# Design review of an antibody Fv against a Treponema zinc-ribbon 15 domain-containing protein

Target sequence: MFFLVGAQTYSHELGFYKKEGTCPGCGRTINLGIARYSAWLTVFFVPCIPLSIKYYKYCPDCGISAQITRKEAKSLLGQ

Starting Fv: VH: QVQLKESGPGLVAPSQSLSITCTVSGFSLTDDAVNWVRQPPGKGLEWLGMIDEDGDADYNSALKSRLSISKDNSKSQVFLKMNSLHTDDTARYYCARQYLEGLDYWGQGTTLTVSS VL: DIQMTQSPASLSASVGETVTITCRASGNIFDDLAWYQQKQGKSPQLLVYYATNLYDGVPSRFSGSGSGTQYSLKINSLQPEDFGSYYCQHGFLPPLTFGGGTKLEIK

Co-folded model of the target and the binder:
Amino acid sequence: MFFLVGAQTYSHELGFYKKEGTCPGCGRTINLGIARYSAWLTVFFVPCIPLSIKYYKYCPDCGISAQITRKEAKSLLGQ
Amino acid sequence: QVQLKESGPGLVAPSQSLSITCTVSGFSLTDDAVNWVRQPPGKGLEWLGMIDEDGDADYNSALKSRLSISKDNSKSQVFLKMNSLHTDDTARYYCARQYLEGLDYWGQGTTLTVSS
Amino acid sequence: DIQMTQSPASLSASVGETVTITCRASGNIFDDLAWYQQKQGKSPQLLVYYATNLYDGVPSRFSGSGSGTQYSLKINSLQPEDFGSYYCQHGFLPPLTFGGGTKLEIK
Repeated sequence: MFFLVGAQTYSHELGFYKKEGTCPGCGRTINLGIARYSAWLTVFFVPCIPLSIKYYKYCPDCGISAQITRKEAKSLLGQ
Repeated sequence: QVQLKESGPGLVAPSQSLSITCTVSGFSLTDDAVNWVRQPPGKGLEWLGMIDEDGDADYNSALKSRLSISKDNSKSQVFLKMNSLHTDDTARYYCARQYLEGLDYWGQGTTLTVSS
Repeated sequence: DIQMTQSPASLSASVGETVTITCRASGNIFDDLAWYQQKQGKSPQLLVYYATNLYDGVPSRFSGSGSGTQYSLKINSLQPEDFGSYYCQHGFLPPLTFGGGTKLEIK
């Protein structure tokens, strides 16, 4: 019996910080984006078990990013 | 009653390695990130790195080649290791809990002296 | 790397005066700035997080302000316990650098 087991990552944009600022990477005026990246164990390409969940702040224009904590992500989105 | 306490060797010779342990209580390392900060005598604070709730670490870029941060969630301990010590590494070393965008609880710090 | 320029480096003031300490970031840190107080021989203590939020238990005579690259800590009606060193720190991108510090001394 053969089982096709793999891993797959998913990104989900959670929202944007309400204040504009200048991106230090590209210099454009932007709202800081907040995203969640998750990795899942898959069985026959179906995501079954979450392996990791990470949160990032990023520039939507140039993609420069930094990892943030779960609590930090929630704070930036709720305020 | 959040507490953090650093424990280290006190005195180390140049070129040797440092290992400092931060023991935490009153919170879980799976819930909150912990940061490492040092302060040379009479000088300002220097951020060394952090470890998040998932065990991923970030480091001061100037020191990254010599630093390693890890943790043991079951023992409520965070570890700082630094190789190739110099006399300039003489400082008080703190661990601190991250509260959103700031460090709200700090240990009392442990002094490291690097002397030949 | 984002550098924090803190000014003044030292400041003398009397009890009852109002003082302002400033930090300038070399790039936009999107309000991700904390202020700390350190009394001699003690660990730092958080005063303000995310530029303007007063940490629980911190007296209301402290206030943070600013946005973008310019941030300030204001201390109204100085008390004897307010003398010590003050530091800012950004949390935007590693390294999460501190300002050089401001020593606040009694005049």

Numbering is sequential along each chain. Binder residues carry VH or VL, and unprefixed residues belong to the target. All structures and binding effects were computed, and none was measured.

The site combined charged and nonpolar surfaces. In the starting model, binder aspartates formed salt bridges with Lys19, Lys54, Lys57 and Lys71. CDR-H3 lay against the helix bearing Lys71, Glu72 and Ser75, while the VL loops covered Tyr17, Pro24, Ile30, Leu32, Ile64 and Ala66. Each variant was built on and compared with the reference, the best design up to that point.

(1) The variant with VH D31E, VL F30V and VL Y50W was predicted to bind less strongly than the starting reference. VL Phe30 had rested on Tyr17, Gly21, Ile30 and Leu32, and VL Tyr50 on Tyr17 and Leu76, while VH Asp31 only grazed Lys71. Valine may have covered too little surface, but no reliable pose emerged to show it.

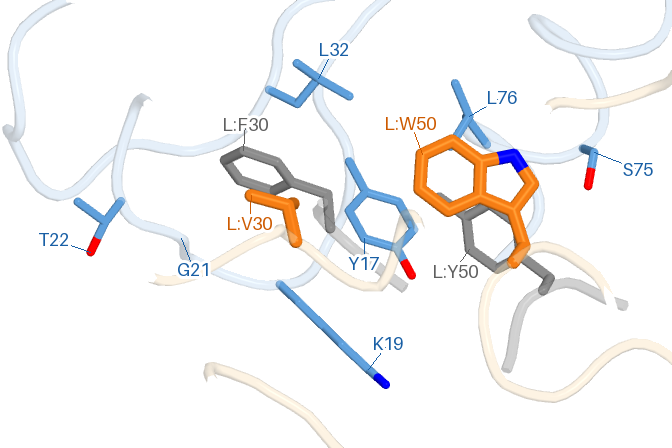
VL F30V and Y50W near Tyr17, Leu32 and Leu76, with old side chains gray, new ones orange and target residues blue. Each close-up shows one of several predicted models, with close polar atoms joined by dashes; the discussion ignores those that don't recur across predictions.

(2) Together, VH D58N, VH E101R and VL D32N disfavored predicted binding. VH Glu101 and VL Asp32 had both sat near the like-charged Glu72, and VH Asp58 had no lasting contact. Removing acids there looked reasonable, but VL Asp32 had also paired with Lys57. The variant could not be placed confidently, leaving the cause open.

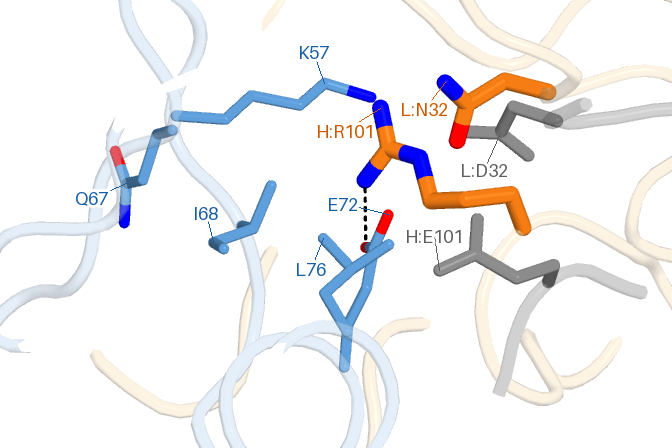
VH E101R and VL D32N near Lys57 and Glu72.

(3) For VH L100Y with VL F92Q, the computed verdict was detrimental. VH Leu100 had touched Lys71 and Ser75, and VL Phe92 had covered Pro24, Leu32 and Lys57. Glutamine plausibly suited that largely nonpolar patch poorly, although the new pose was uncertain.

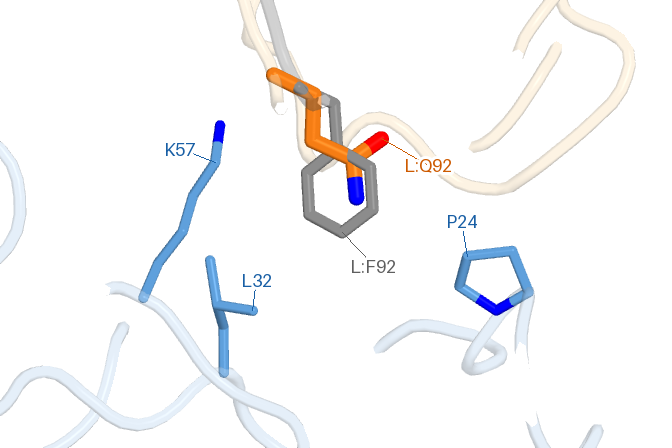
VL F92Q, laid onto the reference pose, beside Pro24, Leu32 and Lys57.

(4) With VH D32Y, VL F30Y and VL L93F, modelled binding was weaker than the reference's. The edits removed the acid paired with Lys71, added a hydroxyl to the ring facing Ile30 and Leu32, and enlarged the residue on Ile64 and Ala66. Without a dependable pose, none could be singled out.

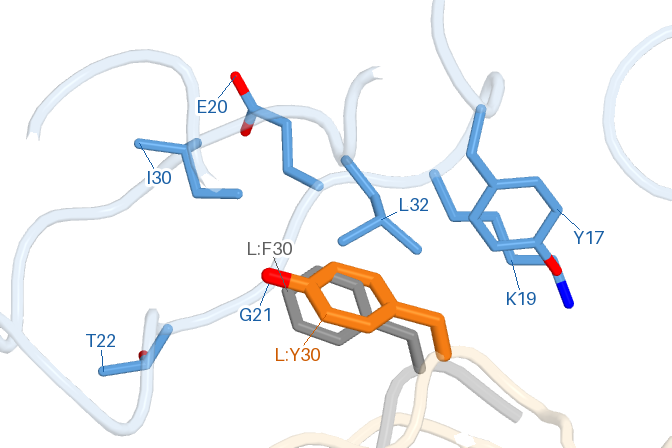
VL F30Y, laid onto the reference pose, beside Tyr17, Ile30 and Leu32.

(5) VH E101S and VL D32S favored predicted binding. Two acids left the neighborhood of Glu72. VH Ser101 made no stable contact, and VL Ser32 only brushed Lys57 and Glu72. Glu72 now met VH Leu100 and hydrogen-bonded to VL Tyr50. Relief of repulsion probably outweighed the lost Lys57 salt bridge, and both edits entered the reference.

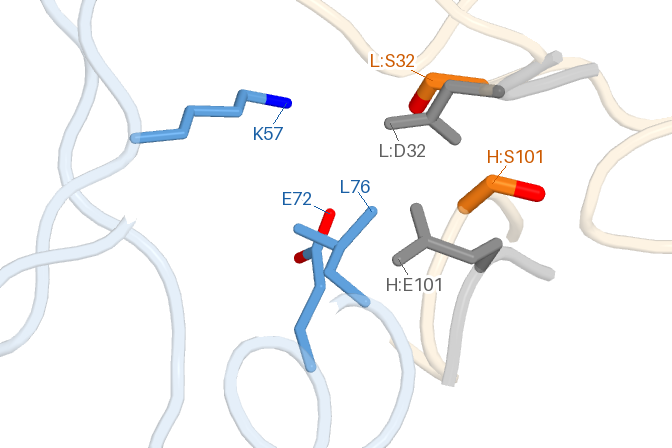
VL D32S and VH E101S near Lys57, Glu72 and Leu76.

(6) VH D32Y with VH L100G was judged strongly detrimental in the prediction. VH Asp32 had only skimmed Lys71 in this reference, while VH Leu100 leaned on Lys71 and Glu72. Glycine removed that side chain and may have loosened the loop, but no trustworthy pose was found.

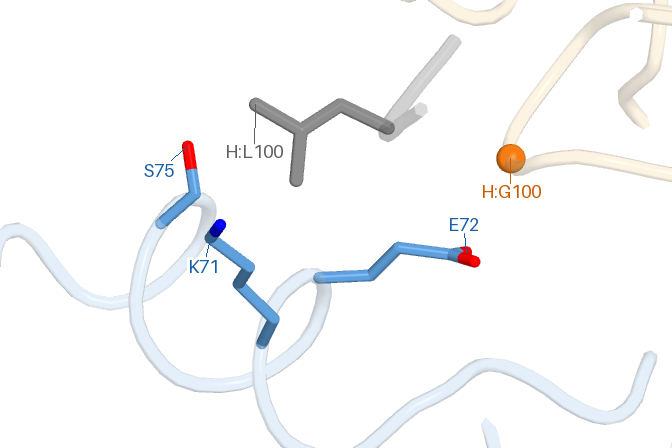
VH L100G beside Lys71, Glu72 and Ser75.

(7) The variant combining VH L100N, VL S32D and VL T52S was predicted to bind far more strongly. Where leucine had lain on Lys71 and Glu72, VH Asn100 kept Glu72 and hydrogen-bonded to Ser75, suggesting a better match to this polar helix face. VL Asp32 regained its Lys57 salt bridge, and VL Ser52 bonded to Lys19 where threonine had been idle. The pose shifted, pairing VH Asp52 with Lys54 and breaking the VL Asp31 bridge to Lys19. Credit could not be divided, and all three edits were carried forward.

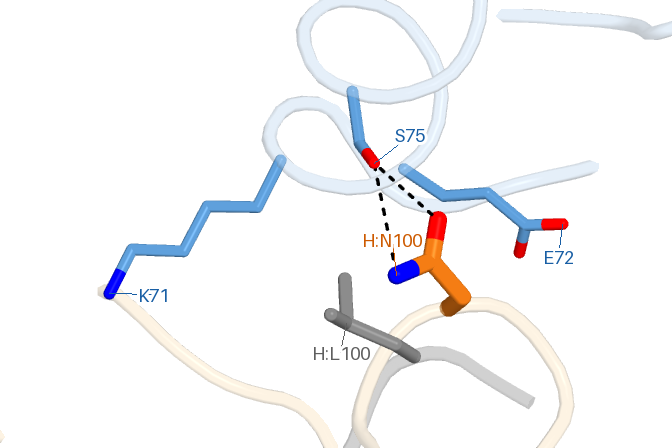
VH L100N beside Lys71, Glu72 and Ser75.

(8) VH N100D and VL Y50L strongly disfavored modelled binding. VH Asp100 kept the Ser75 bond but put a negative charge beside Glu72. VL Leu50 touched Ser75 and Leu76 but lacked tyrosine's hydrogen bonds to Lys57 and Glu72. The pose moved, and both changes plausibly contributed to the loss.

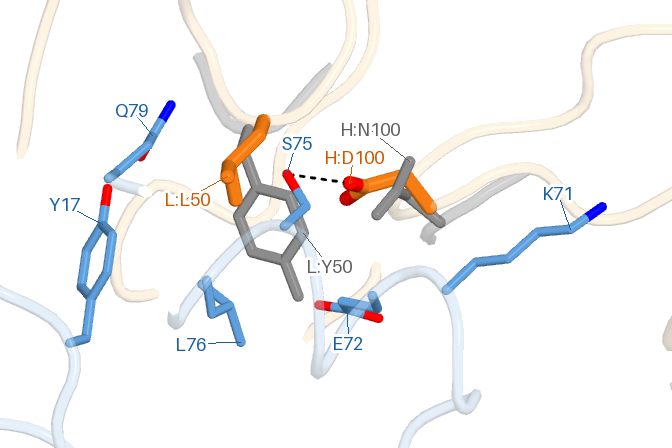
VL Y50L and VH N100D near Glu72, Ser75 and Leu76, with the old binder laid onto the new pose.

(9) The computed verdict on VH N100L, VH S101R and VL S52T was strongly detrimental. The two reversions gave up the hydrogen bonds to Ser75 and Lys19. VH Arg101 reached Leu76, where serine had only grazed Lys57 and Glu72, but this apparently could not compensate. VL Phe30 also lost its backbone bond to Thr22.

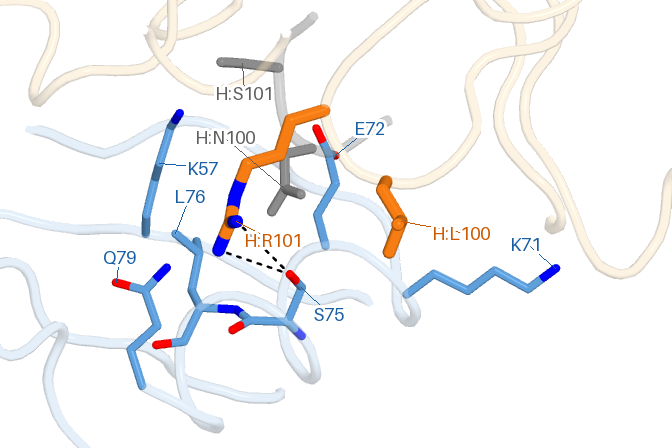
VH S101R and N100L near Glu72, Ser75 and Leu76.

(10) The VL D31L and F92W variant was expected to bind about as strongly as the reference. VL Leu31 extended a Gly21 contact to Lys19 and Glu20. VL Trp92 kept Pro24, Lys57 and Ala66 and added Leu32, Ile64 and Ser65. The wider contacts did not explain the flat result, and neither edit was kept.

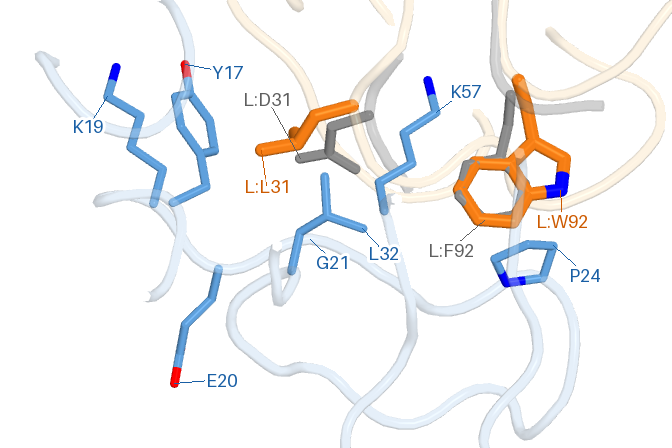
VL F92W and D31L near Lys19, Gly21, Pro24 and Leu32.

(11) VH D32E and VH S101L weighed heavily against predicted binding. VH Asp32 had formed a salt bridge with Lys71, and VH Ser101 had scarcely met Lys57 and Glu72. Longer side chains may have fitted badly, though the pose was too uncertain to tell.

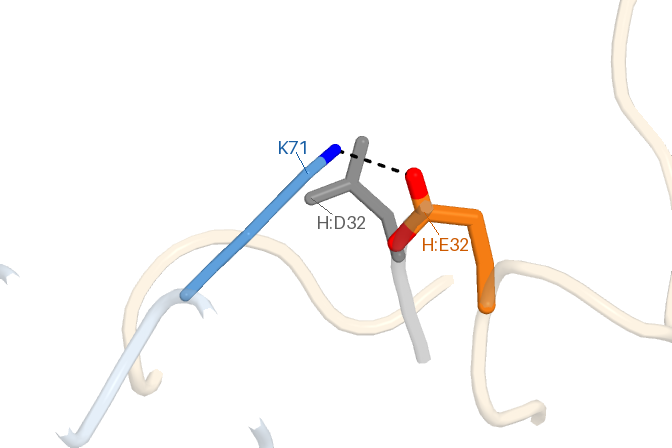
VH D32E beside Lys71.

(12) VL F92S with VL L93Y came out as strongly detrimental in the model. VL Ser92 lost the ring's packing on Pro24 and Ala66 and hardly reached Lys57, while VL Tyr93 merely retained leucine's Ala66 contact. Uncovering the nonpolar patch was the likelier cause.

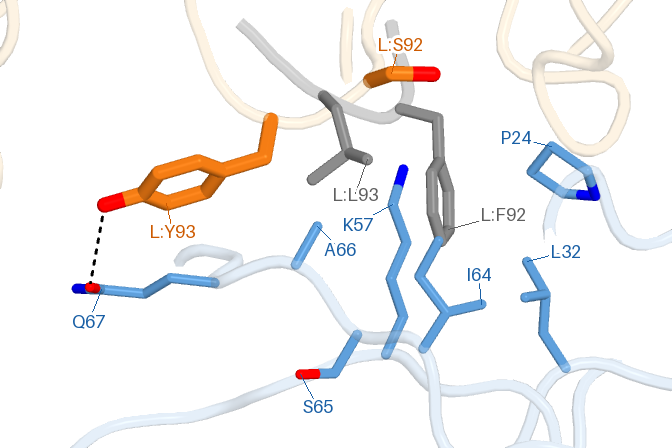
VL F92S and L93Y near Pro24, Lys57 and Ala66.

(13) With VL Y50R and VL S52R, predicted binding was far weaker. The binder took a different pose, in which VL Arg50 bonded to the Glu20 backbone beside the like-charged Lys19. Tyrosine's contacts with Lys57, Glu72 and Leu76 were gone, as was serine's bond to Lys19. Added positive charge probably suited this lysine-bearing surface poorly.

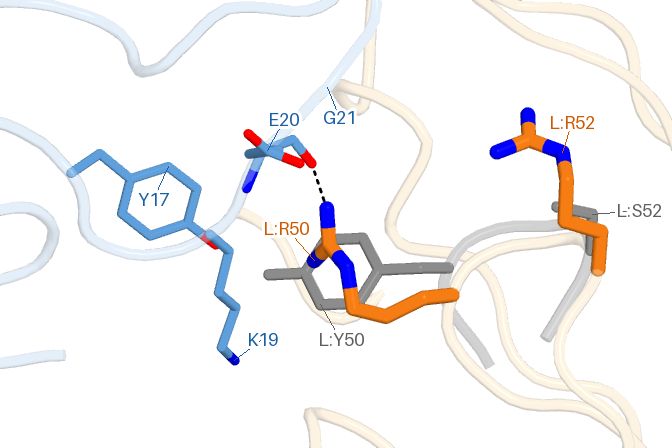
VL Y50R and S52R near Lys19 and Glu20, with the old binder laid onto the new pose.

(14) VL F92W and VL L96W favored computed binding. VL Trp92 again reached beyond phenylalanine's footprint to Leu32, Ile64 and Ser65, and VL Asp31 gained a bond to the Thr22 backbone. Neither residue at VL position 96 held a target contact. Since F92W brought no net gain in variant 10, either VL D31L had offset it there or VL Trp96 helped indirectly here. Both edits joined the reference.

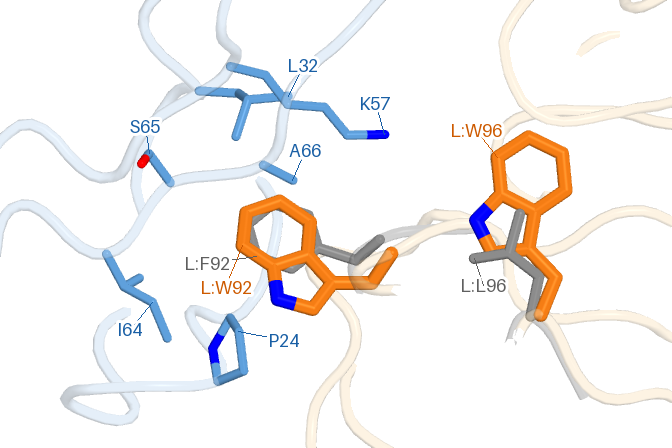
VL F92W and L96W, shown with Pro24, Leu32, Ile64 and Ala66.

(15) For VH S101R with VL N28S, the predicted verdict was strongly detrimental. Unlike serine, VH Arg101 formed a salt bridge with Glu72 and bonded to the Gln67 backbone, but it also approached the positive Lys57. VL Ser28 kept Pro24 and lost Thr22. Neighbors suffered too: VH Asn100 left Glu72, and VL Phe30 lost its Thr22 backbone bond. These costs apparently exceeded the gains.

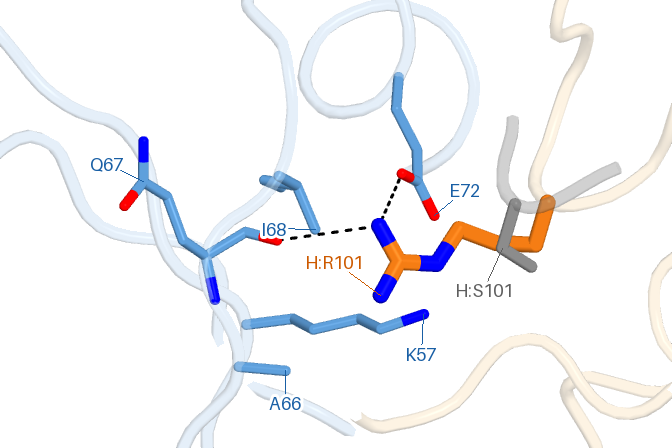
VH S101R near Lys57, Gln67 and Glu72.

(16) The VL I29S and F30K variant was modelled as binding far less strongly. VL Lys30 stayed on Gly21, Thr22, Pro24 and Leu32 but lost Cys23, Ile30, Cys59 and the Thr22 backbone bond. A flexible, charged chain was probably a poor substitute for the ring. VL Ile29 had only brushed Thr22, though it may have supported the loop.

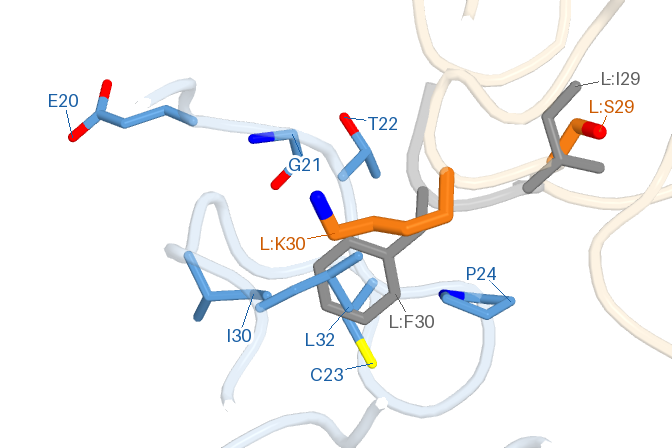
VL F30K and I29S near Thr22, Cys23, Ile30 and Leu32.

(17) VH N100L, VH S101N and VL W92F strongly disfavored predicted binding. VH Leu100 lay on Lys71 and Ser75 without the hydrogen bond, and VL Phe92 gave up Ile64, Ser65 and Ala66. VH Asn101, like serine, hardly touched the target. The two reversions seemed the likelier cause.

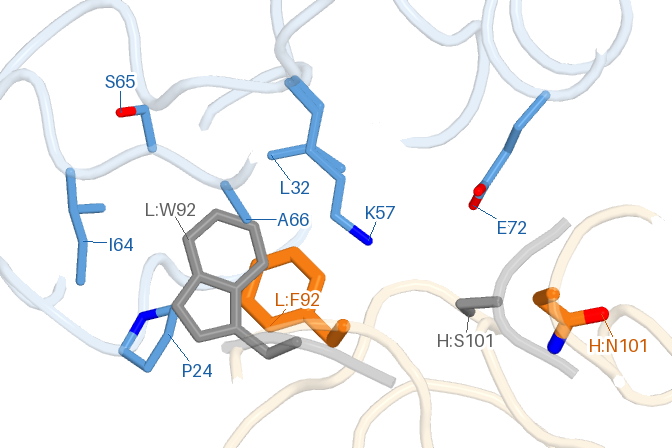
VL W92F and VH S101N near Leu32, Lys57, Ile64 and Glu72.

Variant 14 was the best design, with predicted binding far better than the start's. Its net edits were VH L100N and E101S, and VL T52S, F92W and L96W.

Final Fv: VH: QVQLKESGPGLVAPSQSLSITCTVSGFSLTDDAVNWVRQPPGKGLEWLGMIDEDGDADYNSALKSRLSISKDNSKSQVFLKMNSLHTDDTARYYCARQYNSGLDYWGQGTTLTVSS VL: DIQMTQSPASLSASVGETVTITCRASGNIFDDLAWYQQKQGKSPQLLVYYASNLYDGVPSRFSGSGSGTQYSLKINSLQPEDFGSYYCQHGWLPPWTFGGGTKLEIK

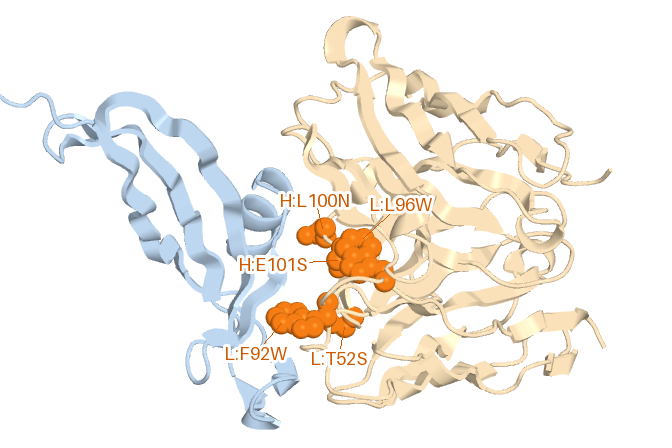
The final complex, with the target pale blue, the binder pale orange and side chains that differ from the start as orange spheres.

Every variant combined edits, so preferences at single positions remained inferences. The predictions favored two aromatic anchors: VL Phe30 on the patch around Cys23, Ile30 and Cys59, and VL Trp92 across Pro24, Leu32, Ile64 and Ala66. On the polar surface they favored neutral hydrogen-bonding side chains, with VL Tyr50 at Lys57 and Glu72, VH Asn100 at Ser75 and VL Ser52 at Lys19, alongside a small serine at VH position 101. Acids were best placed opposite lysines: VH Asp32 at Lys71, VH Asp52, VH Asp54 and VH Asp56 at Lys54, and VL Asp32 at Lys57.

The predictions argued against acids near Glu72 that lacked a lysine partner, arginine at VL positions 50 and 52, bulk at VH position 101, and small or polar replacements for either aromatic anchor.